The target is an MPN domain-containing protein, and the sequence shown may be just one domain of it. The binder, an antibody Fv, sits against a helix and the loops beside it.

Target sequence: MIYLETYLDDDRLPVIEKTKICEEKVTLNNPELIFNFLNKYLRLGKRTEEYVYLICFDTKSHPLGLFEISHGTVNSAVLSPREIYMKALLCGAANIVMVHNHPSGDVSPSQVDMNAMERIKSVGELLSLPLMDFIICGDISYFSAKKQSIL

Starting heavy chain (HC) and light chain (LC): VH: DVQLVESGGGLVQPGGSRKLSCAASGFTFSDLNMHWVRQAPEMGLEWVAYISASLNWIYYGDTVKGRFTISRDNPKNTLFLQMTSLRSEDTAMYYCARVDDNEETYLVDMDYWGQGTSVTVSS VL: NIMLTQSPSSLAVSAGERVTMSCKSTQSLRDYLVSANALAWYQQKPGQSPKLLIYWASTRESGVPDRFTGSGSGTDFTLTINSVQPEDLAVYYCHQSYKTFTFGGGTKLEIK

Structure prediction before any mutation:
């Protein structure tokens, strides 16, 4: 499983840098596997700040990699479809999953979570890069929009 | 200029039905999330219903759930509230309100309100 | 369900005085994605539709005078009017949009 970061090269064009999270080939085709992976390797449910991750998948639902979209002071620019889909397009994603944590442990979505999900879903449909799930992680539990039939 | 104009109010018998309309102009109605909010005479504001621009998200207040239906006709720039099984407690001024689609603020609040239409449920 | 309790229910002050009013929530309104509290203040003048004054607890809506200040976090919020004007006669409602939507009971402001 690969951690991905975007940087500007000397010509101010975006490039992807890769860091290995683990050597093993992982299956992340359901929200429980995603939740367990992020808690094991990134300790997402134990974080004191909010983190937002993008997981990109190929046409066979194999994970291409994981981007950290933001952490700490999250603002409206963090949930911009432009930033999310620029990263997805750069790695050749066929579909995506968005994940963030609620440090409180309350995994129920806020109205902002619902609005962000709708905006990201709508842009993904236009780009043929569907948002397959929107996951909110706590320490011991998670919310999955797909599992709740919201997506 | 932005306008929201409610209509369809009036006097209704208990147990009756009424469909309210809200005509929108001066903005791209199909892009914006919409609310219905009501205010009984000499009382405070009560949120009634919400519908997202995509039609994927629809919520109701507990006092109206199962009796009221929010809908929209985006090509006609019109929001609707279908009310059924009306009660005296439903007597109120009914407002439609929009939420501006501002990506920088993630605004979730009603930045523009119509003037309202009055519904009276009385025998 | 999230409930909002406003206090006082009414108050009367002279023009030029400073006014504060309270809104308390049964649950925290902090949205982690925005790092802000999903609380708004609405003004309703007699015979008029409500008008948005403050959103995200402390951000003034465009065109709102700077004498209106929102503050607070979590469960406790305050609207302050610095030097009340005669045109500020209204009922003020707090509103939460963190999970579904709820209005407070309102605070009626009268000008002596």
């Amino acid at each position: 499983m690969i951690y991905l970061e975007t940087y500007l090269d000397d010509d101010r064009l975006p490039v992807i840098e890769k860091t290995k999270i683990c050597e093993e080939k992982v299956t992340l085709n359901n929200p429980e596997l995603i939740f367990n992976f992020l808690n094991k390797y990134l300790r997402l449910g134990k974080r004191t700040e909010e983190y937002v991750y993008l997981i990109c998948f190929d046409t066979k639902s194999h994970p291409l990699g994981l981007f950290e979209i933001s952490h700490g002071t999250v603002n409206s620019a963090v949930l911009s479809p432009r930033e999310i889909y620029m990263k997805a397009l750069l790695c050749g994603a066929a579909n995506i999953v968005m994940v963030h944590n609620h440090p409180s442990g309350d995994v129920s979505p806020s109205q902002v979570d619902m609005n962000a999900m709708e905006r990201i879903k709508s842009v993904g449909e236009l780009l043929s890069l569907p948002l397959m799930d929107f996951i909110i992680c706590g320490d011991i539990s998670y919310f999955s929009a797909k599992k709740q039939s919201i997506l | 200029d932005v306008q929201l104009v409610e209509s369809g109010g009036g006097l209704v018998q208990p147990g009756g039905s009424r469909k309210l309309s809200c005509a929108a102009s001066g903005f791209t109605f199909s892009d914006l999330n919409m609310h219905w909010v009501r205010q009984a005479p000499e009382m405070g504001l009560e949120w009634v219903a919400y519908i997202s621009a995509s039609l994927n998200w629809i919520y109701y207040g507990d006092t109206v759930k199962g009796r009221f239906t929010i809908s929209r006709d985006n090509p006609k720039n019109t929001l609707f509230l279908q009310m059924t099984s009306l009660r005296s407690e439903d007597t109120a001024m009914y407002y439609c309100a929009r939420v501006d689609d501002n990506e920088e603020t993630y605004l979730v609040d009603m930045d523009y309100w119509g003037q309202g239409t009055s519904v009276t449920v009385s025998s | 369900n999230i409930m909002l309790t406003q206090s006082p229910s009414s108050l009367a002050v002279s023009a030029g005085e400073r006014v504060t009013m309270s809104c308390k929530s049964t649950q925290s309104l902090r949205d982690y994605l925005v790092s802000a509290n999903a609380l708004a203040w609405y003004q309703q003048k007699p015979g008029q539709s409500p008008k948005l004054l403050i959103y995200w607890a402390s951000t003034r809506e465009s065109g709102v005078p700077d004498r209106f200040t929102g503050s607070g976090s979590g469960t406790d919020f305050t609207l302050t009017i610095n030097s009340v004007q005669p045109e500020d006669l209204a009922v003020y409602y707090c509103h939460q949009s963190y999970k579904t939507f709820t209005f407070g009971g309102g605070t009626k402001l009268e000008i002596k």

Numbering is sequential along each chain, rather than by an antibody scheme, and residues without an HC or LC label belong to the target. The helix presents Q111, V112, M114, E118 and R119, while the loops contribute E50, S76, L79 and the stretch from P103 to S110. All structures and binding effects described here are computed predictions, not laboratory measurements. Each mutant is built on, and compared with, the template, meaning the best design so far.

## Mutant 1: the helix and CDR-H1

HC N33K makes the modelled interaction much stronger. The asparagine only grazes N115, whereas the longer, positive lysine lies against it and forms a salt bridge with E118. The backbones of HC A53 and HC L55 also gain hydrogen bonds to E118, so the benefit probably includes a better seating of CDR-H2. This mutant becomes the template.

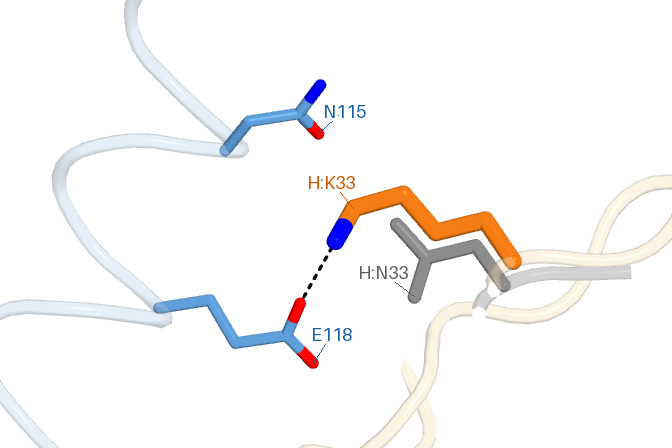
HC N33K beside N115 and E118, with the old side chain in gray, the new one in orange and target residues in blue. Only one of the repeated predictions is pictured each time, with dashes for its possible hydrogen bonds; the text goes by what most predictions agree on, which may be fewer bonds.

## Mutant 2: CDR-H2 and CDR-L3

With HC L55Q/LC Y98E, predicted affinity decreases sharply. In the template, HC L55 rests on E118 and K121, and LC Y98 covers S110 while bonding backbone to backbone with Q111. Both replacements are more polar and may pack less well, but the mutant cannot be placed reliably on the target, so its contacts offer no explanation.

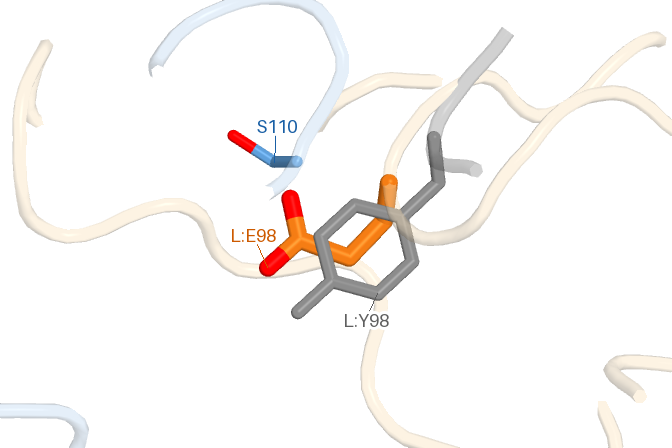
LC Y98E near S110.

## Mutant 3: a larger and a smaller side chain

HC S54R/LC L33S ranks about level with the template. The arginine keeps the backbone hydrogen bond to E118 but loses the serine's side-chain bonds to E118 and S122. In CDR-L1, LC S33 gives up the leucine's packing, including that on L79, H100 and V112, and adds a hydrogen bond to E50. Gains and losses may cancel, and the template stays.

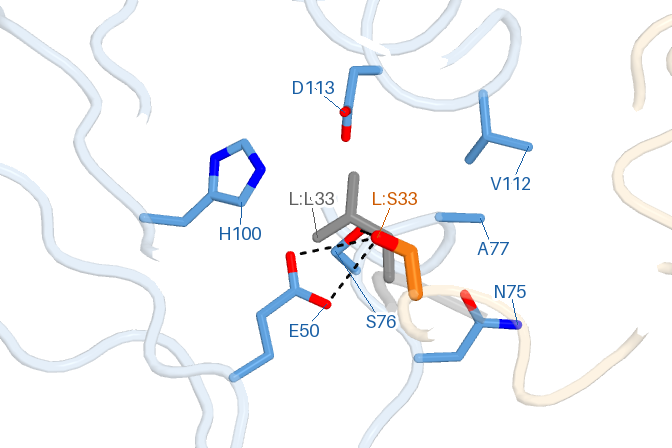
LC L33S among E50, H100, V112 and D113.

## Mutant 4: two beta-branched residues

LC D31V/LC S97T is predicted to impair binding severely. Valine still touches V112 but cannot reproduce the aspartate's hydrogen bond to S110, and threonine, like the serine before it, hardly reaches the target. The bonds from HC Y50 to Q111 and from HC A53 to E118 also disappear, suggesting a wider shift that either mutation could cause.

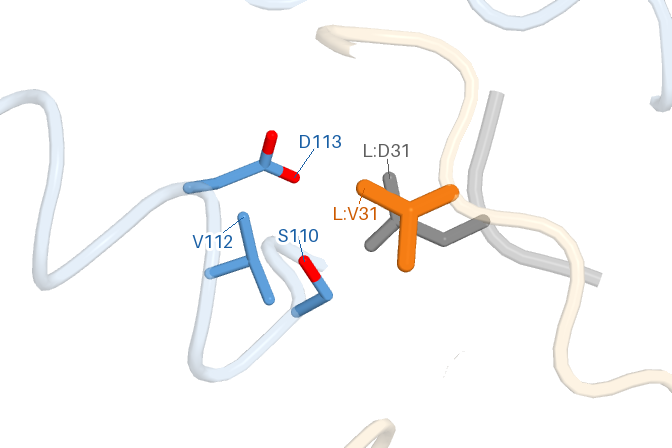
LC D31V beside S110, V112 and D113.

## Mutant 5: glycine and histidine

HC N56G/LC Y32H is predicted to bind better. The tyrosine lies on E50 and P103; the smaller histidine lies on E50 and H102 and uses a ring nitrogen to hydrogen-bond with S104. HC N56 has no consistent contact and the glycine only brushes E118, though it may let CDR-H2 turn more easily. Their contributions cannot be separated, and both enter the template.

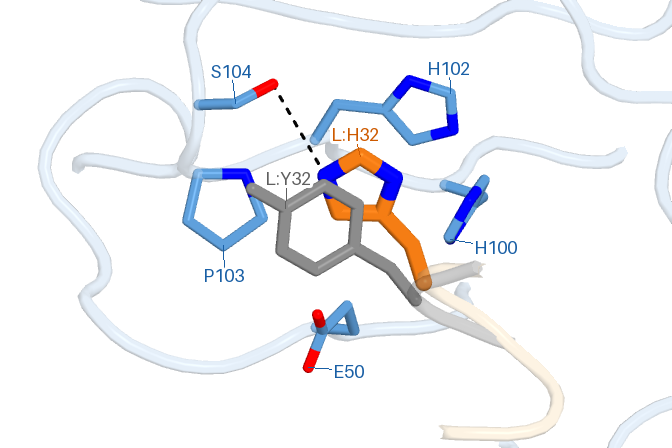
LC Y32H with E50, H102, P103 and S104.

## Mutant 6: two positions in CDR-H2

The modelled interaction gets much weaker with HC S54Q/HC W57Y. Glutamine loses the hydrogen bonds that position 54 makes to E118 and S122. Tyrosine retains the tryptophan's packing on M114, M117 and I150, and its bond to the I150 backbone, but no longer covers E118. Loosening the hold on E118 from both positions is a plausible cause.

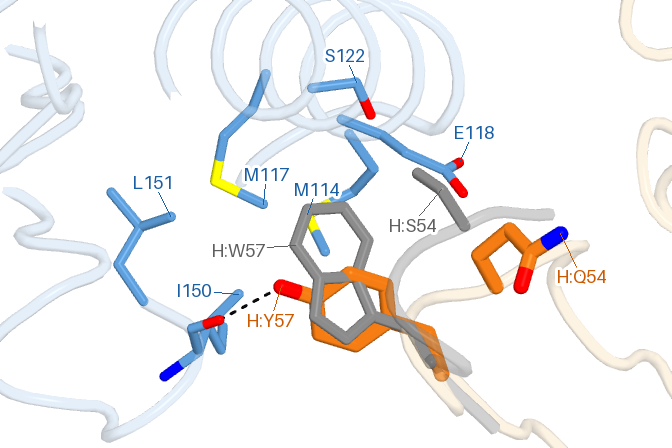
HC W57Y and HC S54Q near M114, M117, E118, S122 and I150.

## Mutant 7: around Q111 and D106

HC Y50I/LC K99Q ranks lower. Isoleucine has no hydroxyl to replace the tyrosine's hydrogen bond with Q111. Glutamine still hydrogen-bonds to D106 and the S108 backbone, but lacks the lysine's salt bridge with D106 and its packing on S108 and S110. Either loss could account for the drop.

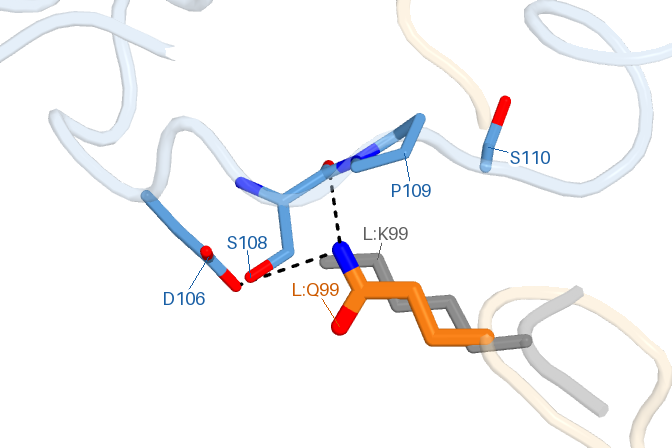
LC K99Q facing D106, S108 and S110.

## Mutant 8: two light-chain leucines

Predicted affinity is essentially unchanged by LC V34L/LC Y98L, so neither is kept. LC L34 holds the valine's contact with V112 and extends to S76. LC L98 preserves both the packing on S110 and the backbone bond to Q111, which suggests that an aromatic ring is optional there.

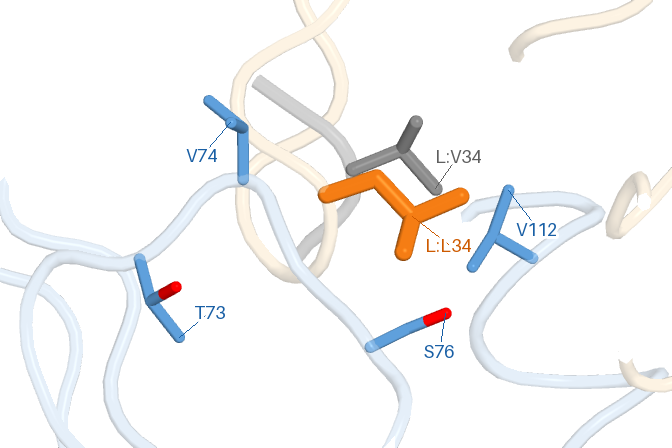
LC V34L beside S76 and V112.

## Mutant 9: CDR-H2 along the helix

HC Y50L/HC S54N is predicted to bind worse. Leucine, like isoleucine earlier, cannot hydrogen-bond to Q111. Asparagine keeps the backbone bond to E118 but loses the serine's bond to S122, and HC S52 and HC L55 lose their bonds to E118. Both mutants that replace HC Y50 rank lower, hinting that it matters, although neither isolates it.

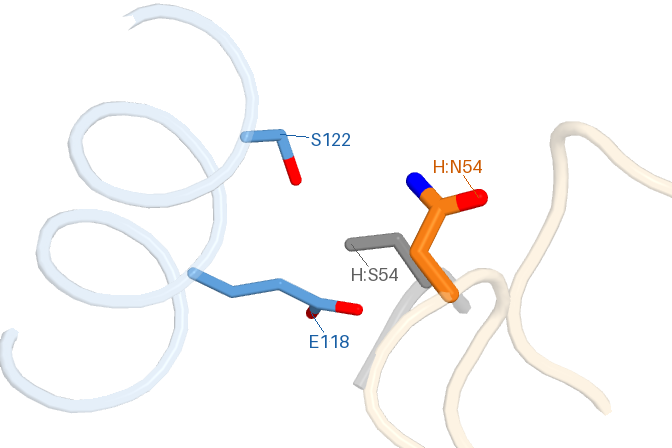
HC S54N near E118 and S122.

## Mutant 10: two light-chain tyrosines

LC L33Y/LC S97Y ranks far lower. LC Y33 stays on L79 and V112 and reaches V74, but leaves the leucine's contacts with H100 and D113. LC Y97 adds bulk while scarcely meeting Q111, and HC Y50 and HC V108 both lose their hold on that residue. Crowding is a reasonable inference, especially as the other mutant that enlarges LC S97 also loses the HC Y50 bond.

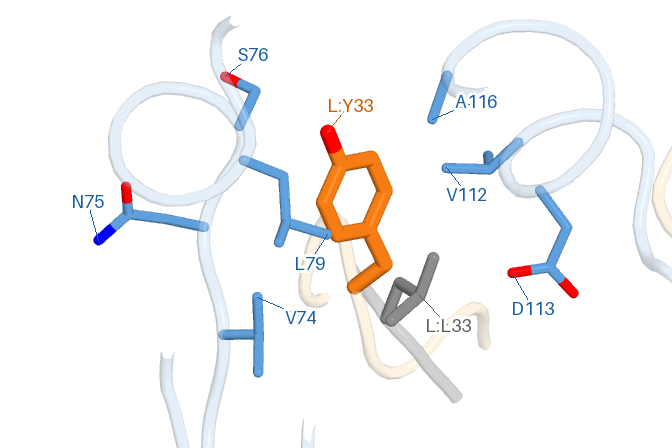
LC L33Y among V74, L79, V112 and D113.

## Mutant 11: basic residues in CDR-L1

Predicted affinity increases with LC S35R/LC A36K. The serine touches only T73, whereas arginine stretches across G72, T73 and E50 and pairs its positive charge with the E50 carboxylate. LC H32 also gains a hydrogen bond to E50 and packing on P103 and S104. Position 36 makes no lasting contact before or after, so the arginine is the likelier contributor, though it is never tested alone. Both mutations join the template.

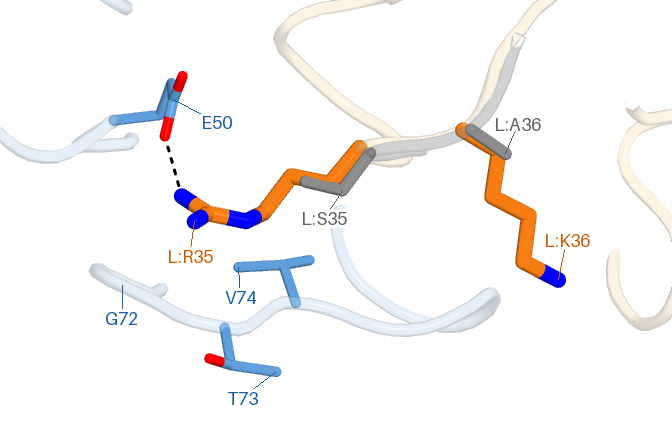
LC S35R and LC A36K near E50, G72 and T73.

## Mutant 12: next to E118

HC A53N leaves the modelled interaction much as it was. The alanine's backbone bond to E118 is lost, and asparagine only skims that residue. This bond appears dispensable, perhaps because its neighbours also hold E118. The template keeps alanine.

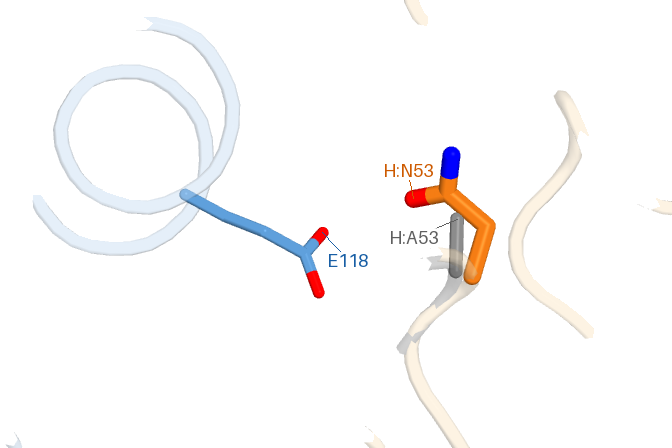
HC A53N beside E118.

## Mutant 13: one charge added, one removed

The modelled interaction gets weaker with HC L55D/LC K99L. Aspartate trades the leucine's packing and its backbone bond to E118 for a salt bridge with K121, while sitting close to the like-charged E125. LC L99 loses the lysine's salt bridge with D106 and hydrogen bond to S108. The new ion pair apparently does not make up for these changes.

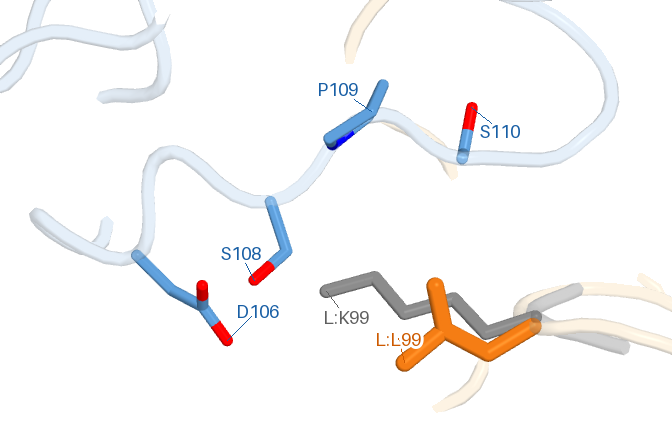
LC K99L near D106, S108, P109 and S110.

## Mutant 14: CDR-H3 and CDR-L1

HC E104D/LC H32F is predicted to impair binding. Shortening HC E104 removes only a marginal contact with S76. Phenylalanine covers the same residues as histidine (E50, H102, P103 and S104) but has no ring nitrogens, so the hydrogen bonds to E50 and S104 vanish. That loss is the more likely cause.

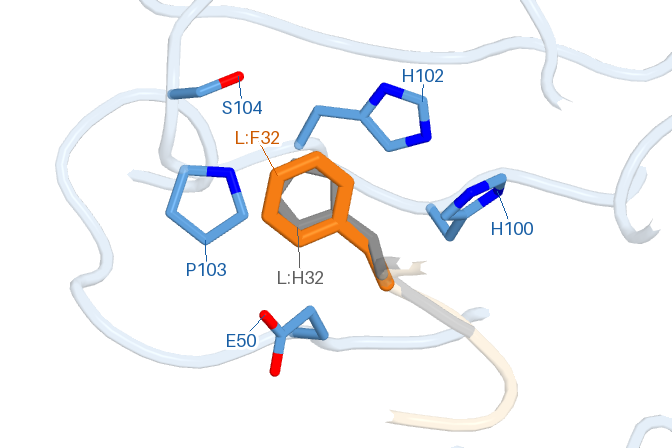
LC H32F against E50, H102, P103 and S104.

## Mutant 15: two positions in CDR-H3

HC N102T/HC L107N makes no clear difference to predicted binding and is not retained. Position 102 gains a backbone hydrogen bond to R119, while position 107 remains at the fringe of N115. HC Y106 packs more widely on the helix, but the loss of the HC A53 bond to E118 and the LC W56 contact with V112 may offset this.

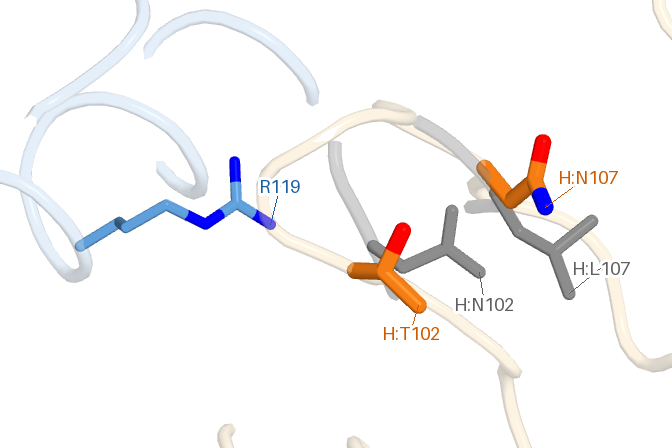
HC N102T and HC L107N near R119.

## Mutant 16: leucine in CDR-H2

HC S54L ranks about the same, leaving the template in place. Leucine exchanges hydrogen bonds to E118 and S122 for packing on E118 and R119. The HC K33 salt bridge and the HC Y50 bond to Q111 also go, and the contacts do not fully explain why this costs so little. Position 54 evidently need not be serine, which cautions against blaming it alone in mutants 6 and 9.

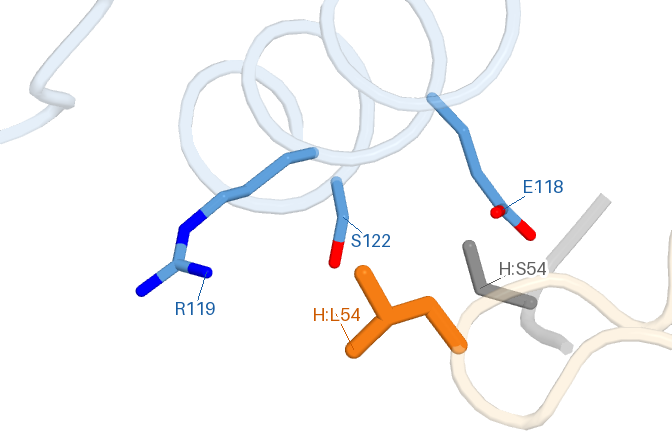
HC S54L with E118, R119 and S122.

## The final design

The best design is mutant 11, which carries HC N33K/HC N56G/LC Y32H/LC S35R/LC A36K. It is predicted to bind far better than the starting Fv, and its interface is modelled with confidence.

Final sequences: VH: DVQLVESGGGLVQPGGSRKLSCAASGFTFSDLKMHWVRQAPEMGLEWVAYISASLGWIYYGDTVKGRFTISRDNPKNTLFLQMTSLRSEDTAMYYCARVDDNEETYLVDMDYWGQGTSVTVSS VL: NIMLTQSPSSLAVSAGERVTMSCKSTQSLRDHLVRKNALAWYQQKPGQSPKLLIYWASTRESGVPDRFTGSGSGTDFTLTINSVQPEDLAVYYCHQSYKTFTFGGGTKLEIK

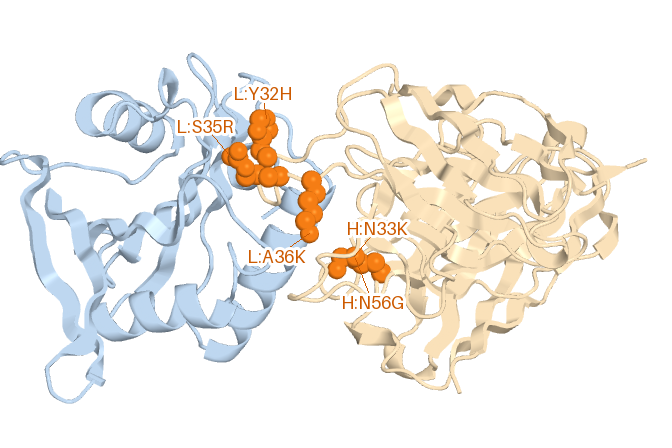
The whole final complex, with the target in pale blue, the binder in pale orange and side chains that differ from the start as orange spheres.

## What this target wants

The predictions favor long, positive side chains facing the target's acidic residues: HC K33 at E118, LC R35 (alongside LC R30) at E50, and LC K99 at D106. Only HC K33 is supported by a mutation made alone. The reverse pairing, HC D101 with R119, is present from the start and untested.

They also favor hydrogen-bonding side chains at HC Y50 for Q111, LC D31 for S110, and a polar ring, LC H32, for E50 and S104. CDR-H2 surrounds E118 with hydrogen bonds, while the large, nonpolar HC W57 covers M114, M117 and I150 and HC L55 packs on K121. LC L33 and LC V34 provide aliphatic contact with V112.

Some substitutions are tolerated without predicted gain, including those at HC A53, HC S54 (leucine or arginine), LC L33 (serine), LC V34 and LC Y98 (leucine). The predictions argue against enlarging LC S97, neutralizing LC K99, making HC L55 polar, shrinking HC W57, placing tyrosine at LC L33 or glutamate at LC Y98, and giving HC Y50, LC D31 or LC H32 nonpolar replacements. Each of these warnings comes from paired mutations, so the responsible position remains an inference.